Interviewer: How does a nanobody grip a surface where greasy side chains lie among acidic and basic ones?

Designer: It has to cover the former without stranding the latter away from water or a polar partner. That is the problem posed by the strands and loops at this site on a bacterial YbjN domain-containing protein. All structures and binding changes here are computed, not measured.

Interviewer: The target sequence is: MSTVQTFDRNMIKNYLDSKQSWKYLQDQNGNFVVEFARDEDTGCELSLWMTVEGENKSIYAVRVYSDKRISKKDWGRAMKLCNEWNAHKRWGKAFLHINNPDTDTTAQILVEEEIDLETGIHQELLNDFTNTVFVSANNFWTEAHQKGGF

The starting nanobody is: EVQLVESGGGVVQPGRSLRLSCAASGFSISRYSMHWVRQAPGKGLEWIGDILFSDFTDYNPSLKSLVTISRDDSTNTLYLQMNSLRAEDTAIYYCARRELKLGGSSPGDLDSWGKGTLVTVSS

Modelled complex:
Amino acid sequence: MSTVQTFDRNMIKNYLDSKQSWKYLQDQNGNFVVEFARDEDTGCELSLWMTVEGENKSIYAVRVYSDKRISKKDWGRAMKLCNEWNAHKRWGKAFLHINNPDTDTTAQILVEEEIDLETGIHQELLNDFTNTVFVSANNFWTEAHQKGGF
Amino acid sequence: EVQLVESGGGVVQPGRSLRLSCAASGFSISRYSMHWVRQAPGKGLEWIGDILFSDFTDYNPSLKSLVTISRDDSTNTLYLQMNSLRAEDTAIYYCARRELKLGGSSPGDLDSWGKGTLVTVSS
Repeated sequence: MSTVQTFDRNMIKNYLDSKQSWKYLQDQNGNFVVEFARDEDTGCELSLWMTVEGENKSIYAVRVYSDKRISKKDWGRAMKLCNEWNAHKRWGKAFLHINNPDTDTTAQILVEEEIDLETGIHQELLNDFTNTVFVSANNFWTEAHQKGGF
Repeated sequence: EVQLVESGGGVVQPGRSLRLSCAASGFSISRYSMHWVRQAPGKGLEWIGDILFSDFTDYNPSLKSLVTISRDDSTNTLYLQMNSLRAEDTAIYYCARRELKLGGSSPGDLDSWGKGTLVTVSS
């Protein structure tokens, strides 16, 4: 069991390095990304983004994106799916993101969590937090694909 | 400064195989998702497939059995292997780079394209 540490990007790197088969990148802003192949159960390619945010660089954000684009005719149905997910699942906030509802013809669903780590965190808890969001996103998309028709 | 140059096109008989190359400069293909797209005469763009920076591949279902995408990071070169070529495979073949950005990706996120290489499959 590790001790409470100051949160920083090294803790994210430690998590990713513990994932023996995962190849990851950092973008120009220091955000980490892992991309996953299309999966038959989820029907989509997922990308896991891990970011350090906030003026004090203390907010850890884990966001899972997909290559699925939701046509405007299905936005209502997608919002209902996300609402039901959030009402009945403990982890993984899911929502339909629309940049400009007046002009956009597609939107995407995000599954995410954020946590303020100003007071630090154990490495194992950061690993568990990140795993939980990733697993939740896979479960969300499996349900969306297999039952929701997405 | 980003540049993609396709090569390996030409005239080929039906049933044969052909490998196309895409030489990249100005960036490392190991840090991007790379795509092959084609355009048959008088038709729209058709996505062939991609290779992610993690080396996973995905293909257009209608072409999956006929194509393979690979890359060589040491030469910064992307490849498209095409097998059992048919007359309908006559097209200009492009390689393209997908922008790596927070907020996900789609085929519309291809930000850099090569000039293309013509493949003519003639009986």

Numbering runs sequentially along each chain, with no antibody scheme, and mutations are always in the binder. What does Leu52Asp in CDR2 do?

Designer: It is predicted to be strongly deleterious. Leu52 only grazes the target's Glu35, Phe36 and Glu45, and the variant cannot be placed reliably. A carboxylate between those glutamates would probably be repelled.

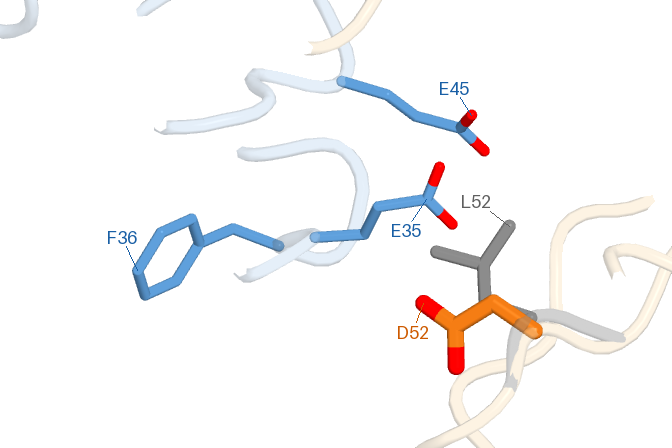
Leu52Asp laid onto the baseline pose near target Glu35, Phe36 and Glu45, with the old side chain gray, the new one orange and target residues blue. Each close-up shows one of several predicted models, with close polar atoms joined by dashes; only those that persist from model to model count as bonds in the text.

Interviewer: And Asp50Arg, also in CDR2?

Designer: The calculation heavily disfavors it. Asp50 lies near the like charge of target Glu45, so reversal looks attractive, yet no convincing complex emerges. Charge does not explain this; arginine may simply be too long.

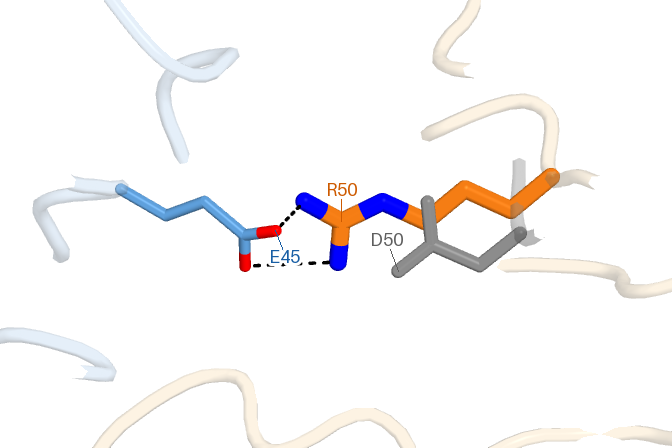
Asp50Arg with target Glu45.

Interviewer: What about Arg98Glu in CDR3?

Designer: It is predicted to diminish binding sharply. Arg98 forms a salt bridge with target Glu35. Glutamate presumably turns that attraction into repulsion, though the variant's placement is uncertain.

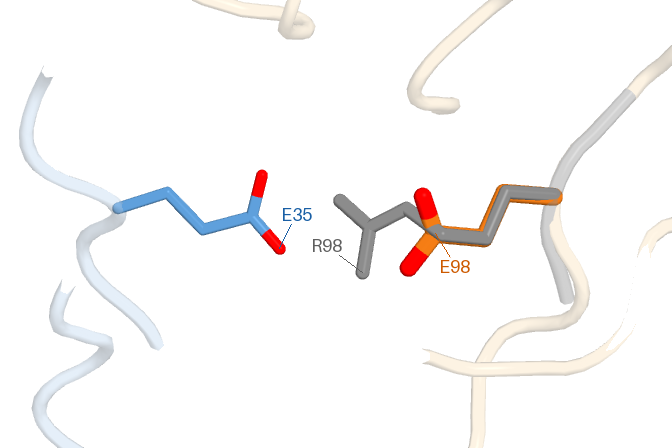
Arg98Glu laid onto the baseline pose beside target Glu35.

Interviewer: How does Phe53Gly in CDR2 fare?

Designer: It is strongly disfavored by the calculation. Phe53 rests against the target's Tyr24, Leu25, Val33, Val34 and Glu35, while its backbone hydrogen-bonds to Lys23. Glycine yields no dependable pose, probably because it uncovers that largely hydrophobic patch and loosens the loop.

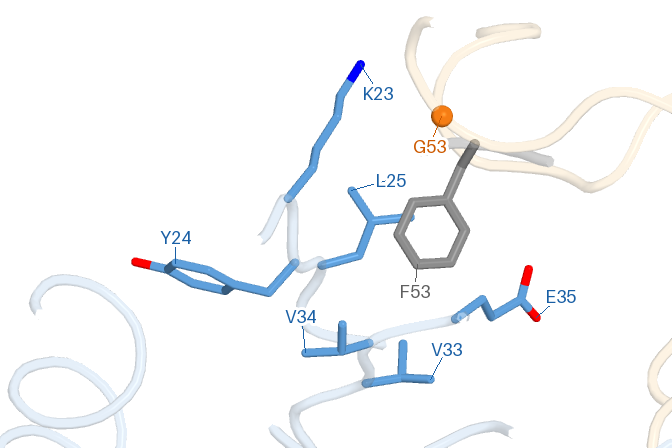
Phe53Gly laid onto the baseline pose with target Lys23 to Leu25 and Val33 to Glu35.

Interviewer: And next door, Ser54Trp?

Designer: The prediction is that it greatly diminishes binding. Ser54 hydrogen-bonds to the backbone of target Glu35. Tryptophan removes the hydroxyl and likely needs too much room, and the modelled complex becomes unreliable.

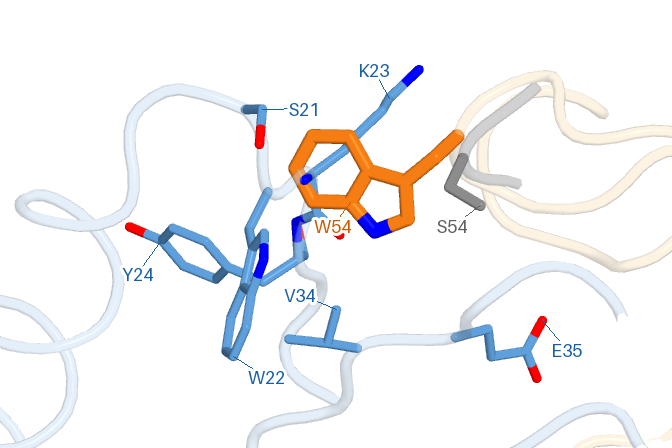
Ser54Trp laid onto the baseline pose with target Ser21 to Tyr24, Val34 and Glu35.

Interviewer: What happens with Leu52Phe?

Designer: It is predicted to be highly deleterious. Leucine's light contact with target Glu35, Phe36 and Glu45 gives way to no trustworthy arrangement. Since both an acid and an aromatic fare badly, the position seems to suit a moderately sized aliphatic group.

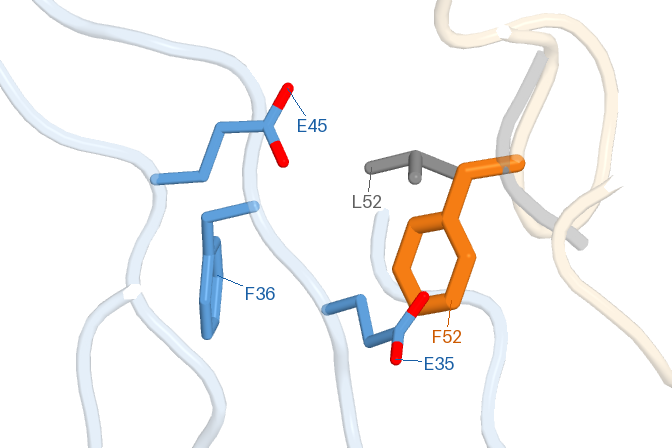
Leu52Phe laid onto the baseline pose near target Glu35, Phe36 and Glu45.

Interviewer: And Phe53Trp?

Designer: The calculation strongly disfavors it and finds no clear docking. The patch around target Leu25 and Val33 apparently matches phenylalanine's size, accepting neither a bigger ring nor its removal.

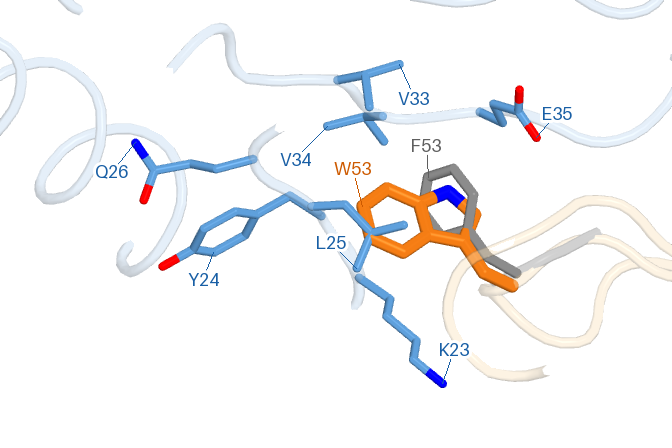
Phe53Trp laid onto the baseline pose with target Lys23 to Gln26 and Val33 to Glu35.

Interviewer: What does Leu102Pro do in CDR3?

Designer: It is predicted to boost binding greatly and becomes the baseline. Proline sits against target Trp49 and Tyr65, just as leucine does, so the contacts alone do not explain the gain. Its ring may fit the aromatic faces well while restricting the loop to a suitable shape.

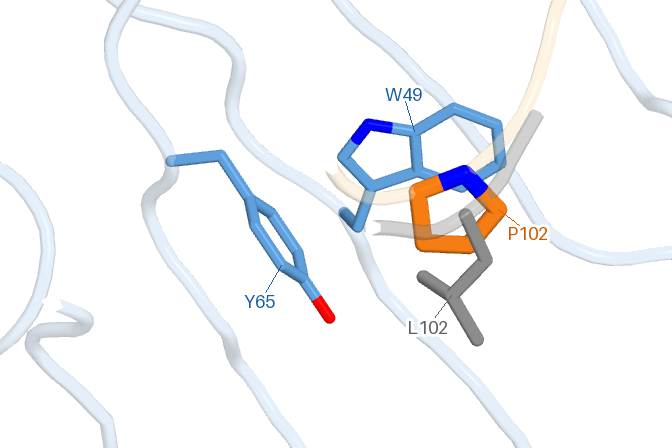
Leu102Pro with target Trp49 and Tyr65.

Interviewer: And Ser105Met in the same loop?

Designer: That is predicted to be beneficial, and it is carried forward. Serine hydrogen-bonds to the backbone of target Ser66 and touches Asp67. Methionine gives up the bond but lies across the target's Glu45, Leu46, Ser47, Tyr65, Ser66 and Asp67. A flexible, uncharged chain plausibly fills this space without repelling the acids.

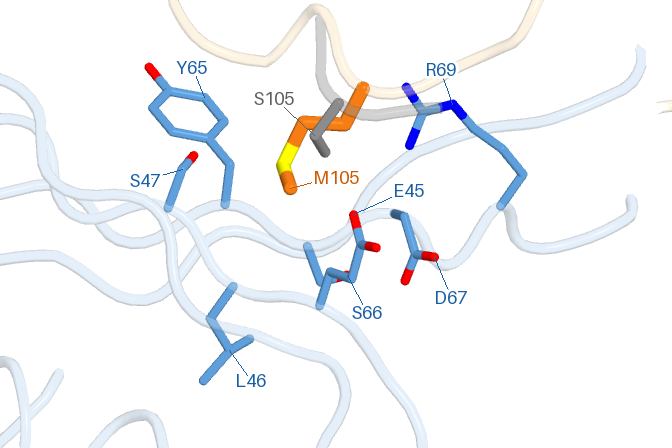
Ser105Met with target Glu45 to Ser47, Tyr65 to Asp67 and Arg69.

Interviewer: How about Asp58Pro in CDR2?

Designer: It is predicted to diminish binding severely. Asp58 packs against target Arg38 and forms a salt bridge with it, despite the nearby target Glu45. Proline merely brushes Glu45. Losing Arg38 is the likely cost, perhaps compounded by backbone strain.

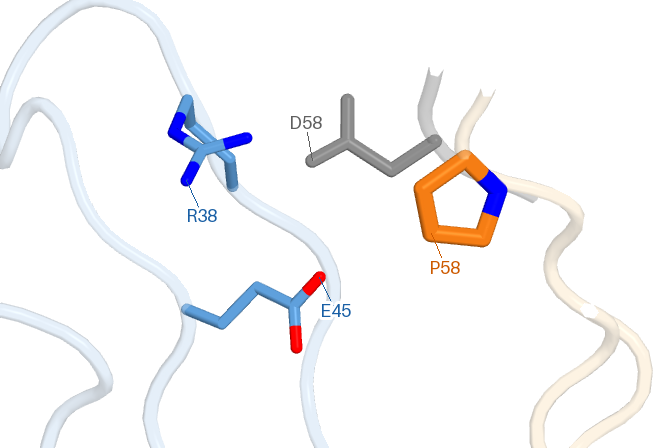
Asp58Pro with target Arg38 and Glu45.

Interviewer: And Phe56Gly in that loop?

Designer: The calculation favors it, so it joins the baseline. Phe56 leans on target Ala37, which glycine hardly reaches, but the binder's Leu52 now settles against target Phe36 and Ala37. Removing the ring may let the loop seat more closely.

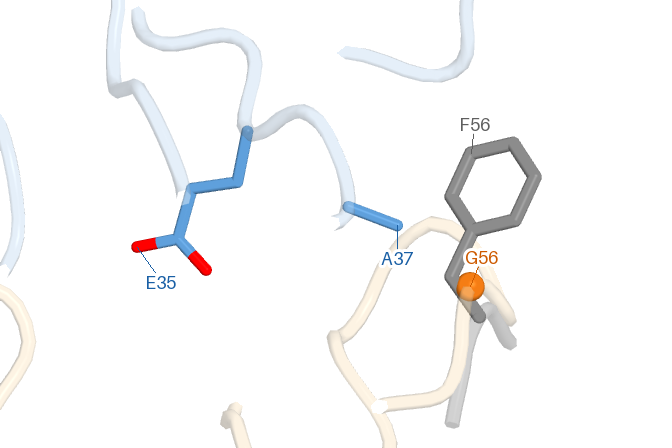
Phe56Gly with target Glu35 and Ala37.

Interviewer: What comes of Gly103Gln in CDR3?

Designer: It is predicted to be strongly deleterious. The Gly103 backbone hydrogen-bonds to target Arg69 and Gln108. Glutamine keeps the Arg69 bond but loses Gln108, and it contacts target Tyr65 while the binder's Met105 ceases to. A side chain here seems to disturb the loop's fit.

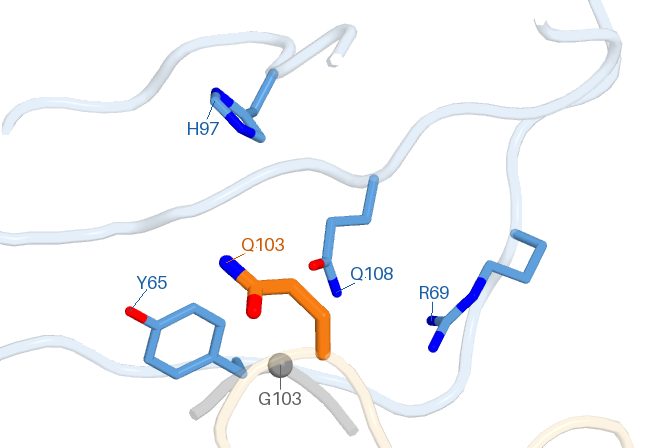
Gly103Gln with target Tyr65, Arg69, His97 and Gln108.

Interviewer: And Gly108Glu, further along CDR3?

Designer: It is predicted to be neutral, so the baseline stands. Gly108 has no consistent partner, whereas glutamate forms a salt bridge with target Arg69. However, the binder's Asp109 loses its own bridge to Arg69, and Gly103 loses its hydrogen bond there. The exchange appears to cancel out.

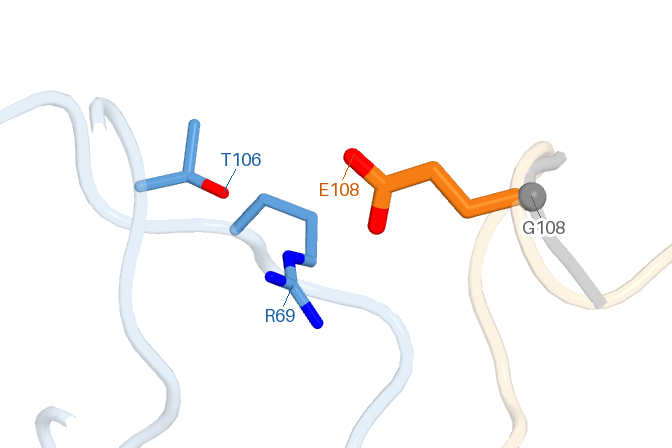
Gly108Glu with target Arg69 and Thr106.

Interviewer: What does Asp58Gln do?

Designer: It is disfavored by the calculation. Glutamine touches target Arg38 and Glu45 and removes a like charge near Glu45 and Asp67, but forfeits the salt bridge. That bridge seems worth more than the repulsion costs. Retained packing may explain why the penalty is milder than proline's.

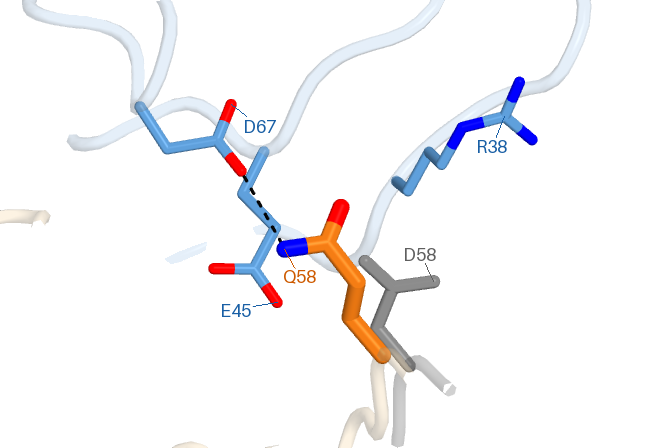
Asp58Gln with target Arg38, Glu45 and Asp67.

Interviewer: And Gly103Val?

Designer: Binding is predicted to diminish greatly. The backbone bonds to target Arg69 and Gln108 disappear, and valine finds no lasting contact. Together with glutamine, this suggests the loop needs glycine's small size or backbone freedom.

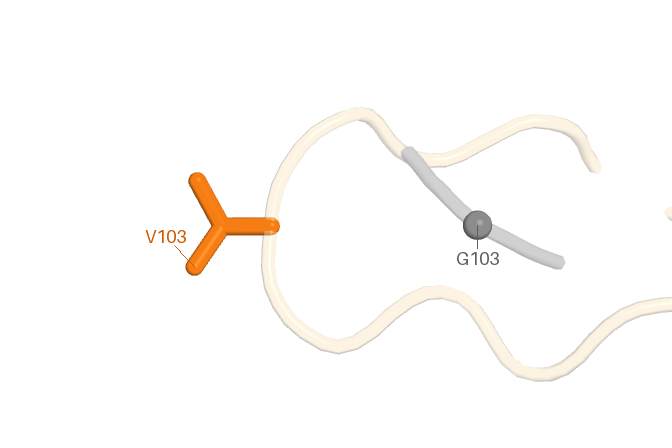
Gly103Val with the old binder laid onto the new pose and no target residue close enough to draw.

Interviewer: How does Ser33Phe in CDR1 fare?

Designer: It is predicted to be highly deleterious. Serine's hydrogen bond to target Glu35 is replaced by a ring against that residue. The binder's Ser54 also loses its bond to the Glu35 backbone, and Leu100 parts from target Val33, suggesting that the bulk pushes neighbors out of place.

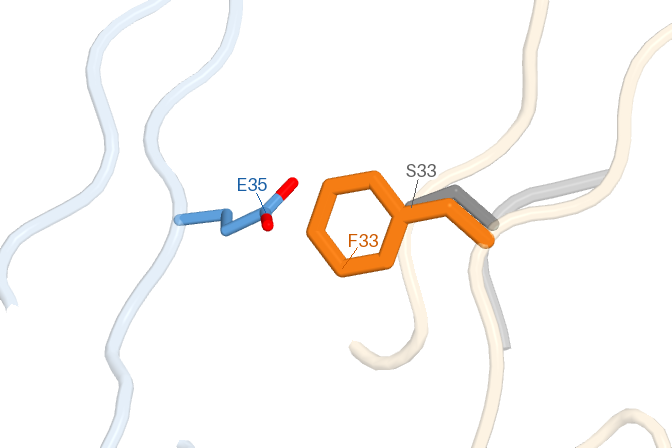
Ser33Phe with target Glu35.

Interviewer: What about Asp50Asn?

Designer: It comes out neutral in the prediction and is not kept. Asparagine replaces the like-charge encounter with a hydrogen bond to target Glu45. The binder's Arg98 gains a salt bridge to Glu45, and Asp58 no longer lies close to that acid. Meanwhile, Ser33 loses its bond to target Glu35 and Ser106 its contact with target Arg69, which may offset the gains.

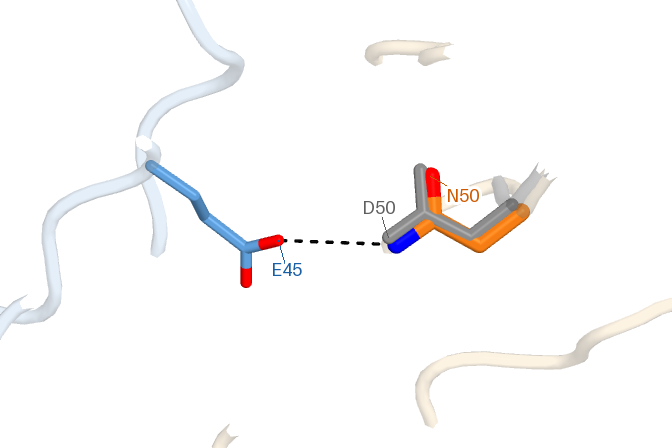
Asp50Asn with target Glu45.

Interviewer: And Ser54Arg?

Designer: The calculation strongly disfavors it. The bond to the target's Glu35 backbone is lost. Arginine instead bonds to the backbone of target Ser21 and lies against Trp22, Lys23, Val34 and Phe36, and the nanobody shifts. As with tryptophan, a large residue seems incompatible with serine's close approach.

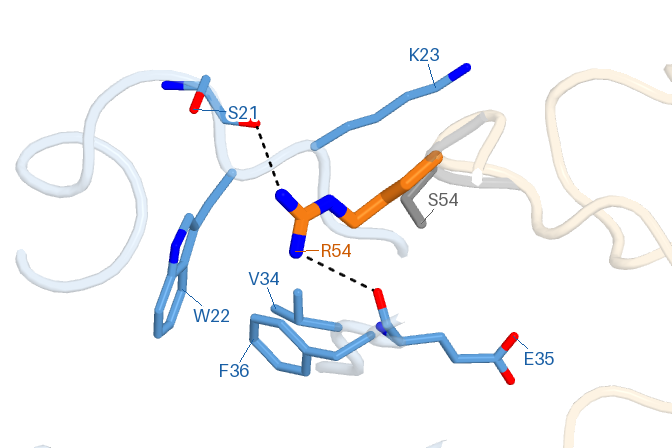
Ser54Arg with target Ser21 to Lys23 and Val34 to Phe36.

Interviewer: Which design ranks best overall?

Designer: Phe56Gly+Leu102Pro+Ser105Met, which is predicted to boost binding greatly over the start and has a confidently modelled interface. Its sequence is: EVQLVESGGGVVQPGRSLRLSCAASGFSISRYSMHWVRQAPGKGLEWIGDILFSDGTDYNPSLKSLVTISRDDSTNTLYLQMNSLRAEDTAIYYCARRELKPGGMSPGDLDSWGKGTLVTVSS

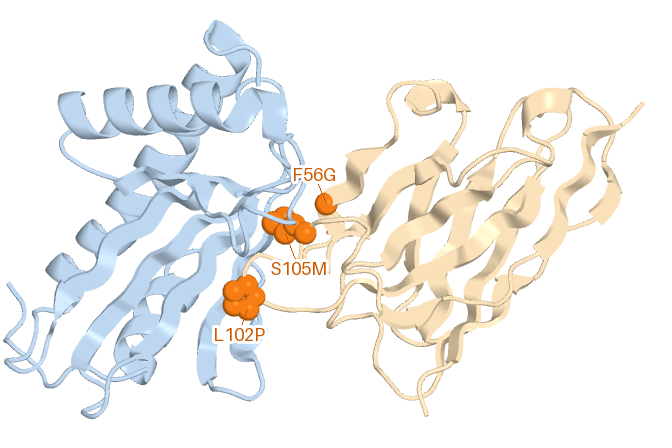
The whole final complex, with the target pale blue, the binder pale orange and the side chains that differ from the start as orange spheres.

Interviewer: What does this target want from a binder?

Designer: The predictions favor polar partners around target Glu35: a positive Arg98 and small hydroxyls at Ser33 and Ser54. They also favor an acid at binder position 58, facing target Arg38.

For packing, they favor Phe53 on the target's Leu25 and Val33 patch, which Leu100 also covers, and leucine at 52 with glycine at 56. In CDR3, they prefer proline at 102 against target Trp49 and Tyr65, glycine at 103 for backbone bonds, and methionine at 105 reaching between target Glu45 and Asp67.

They disfavor bulk at binder positions 33, 54 and 103, resizing Phe53, an acid or aromatic at 52, and charge reversal at 50 or 98. New polar contacts bring no predicted gain here when they displace existing ones.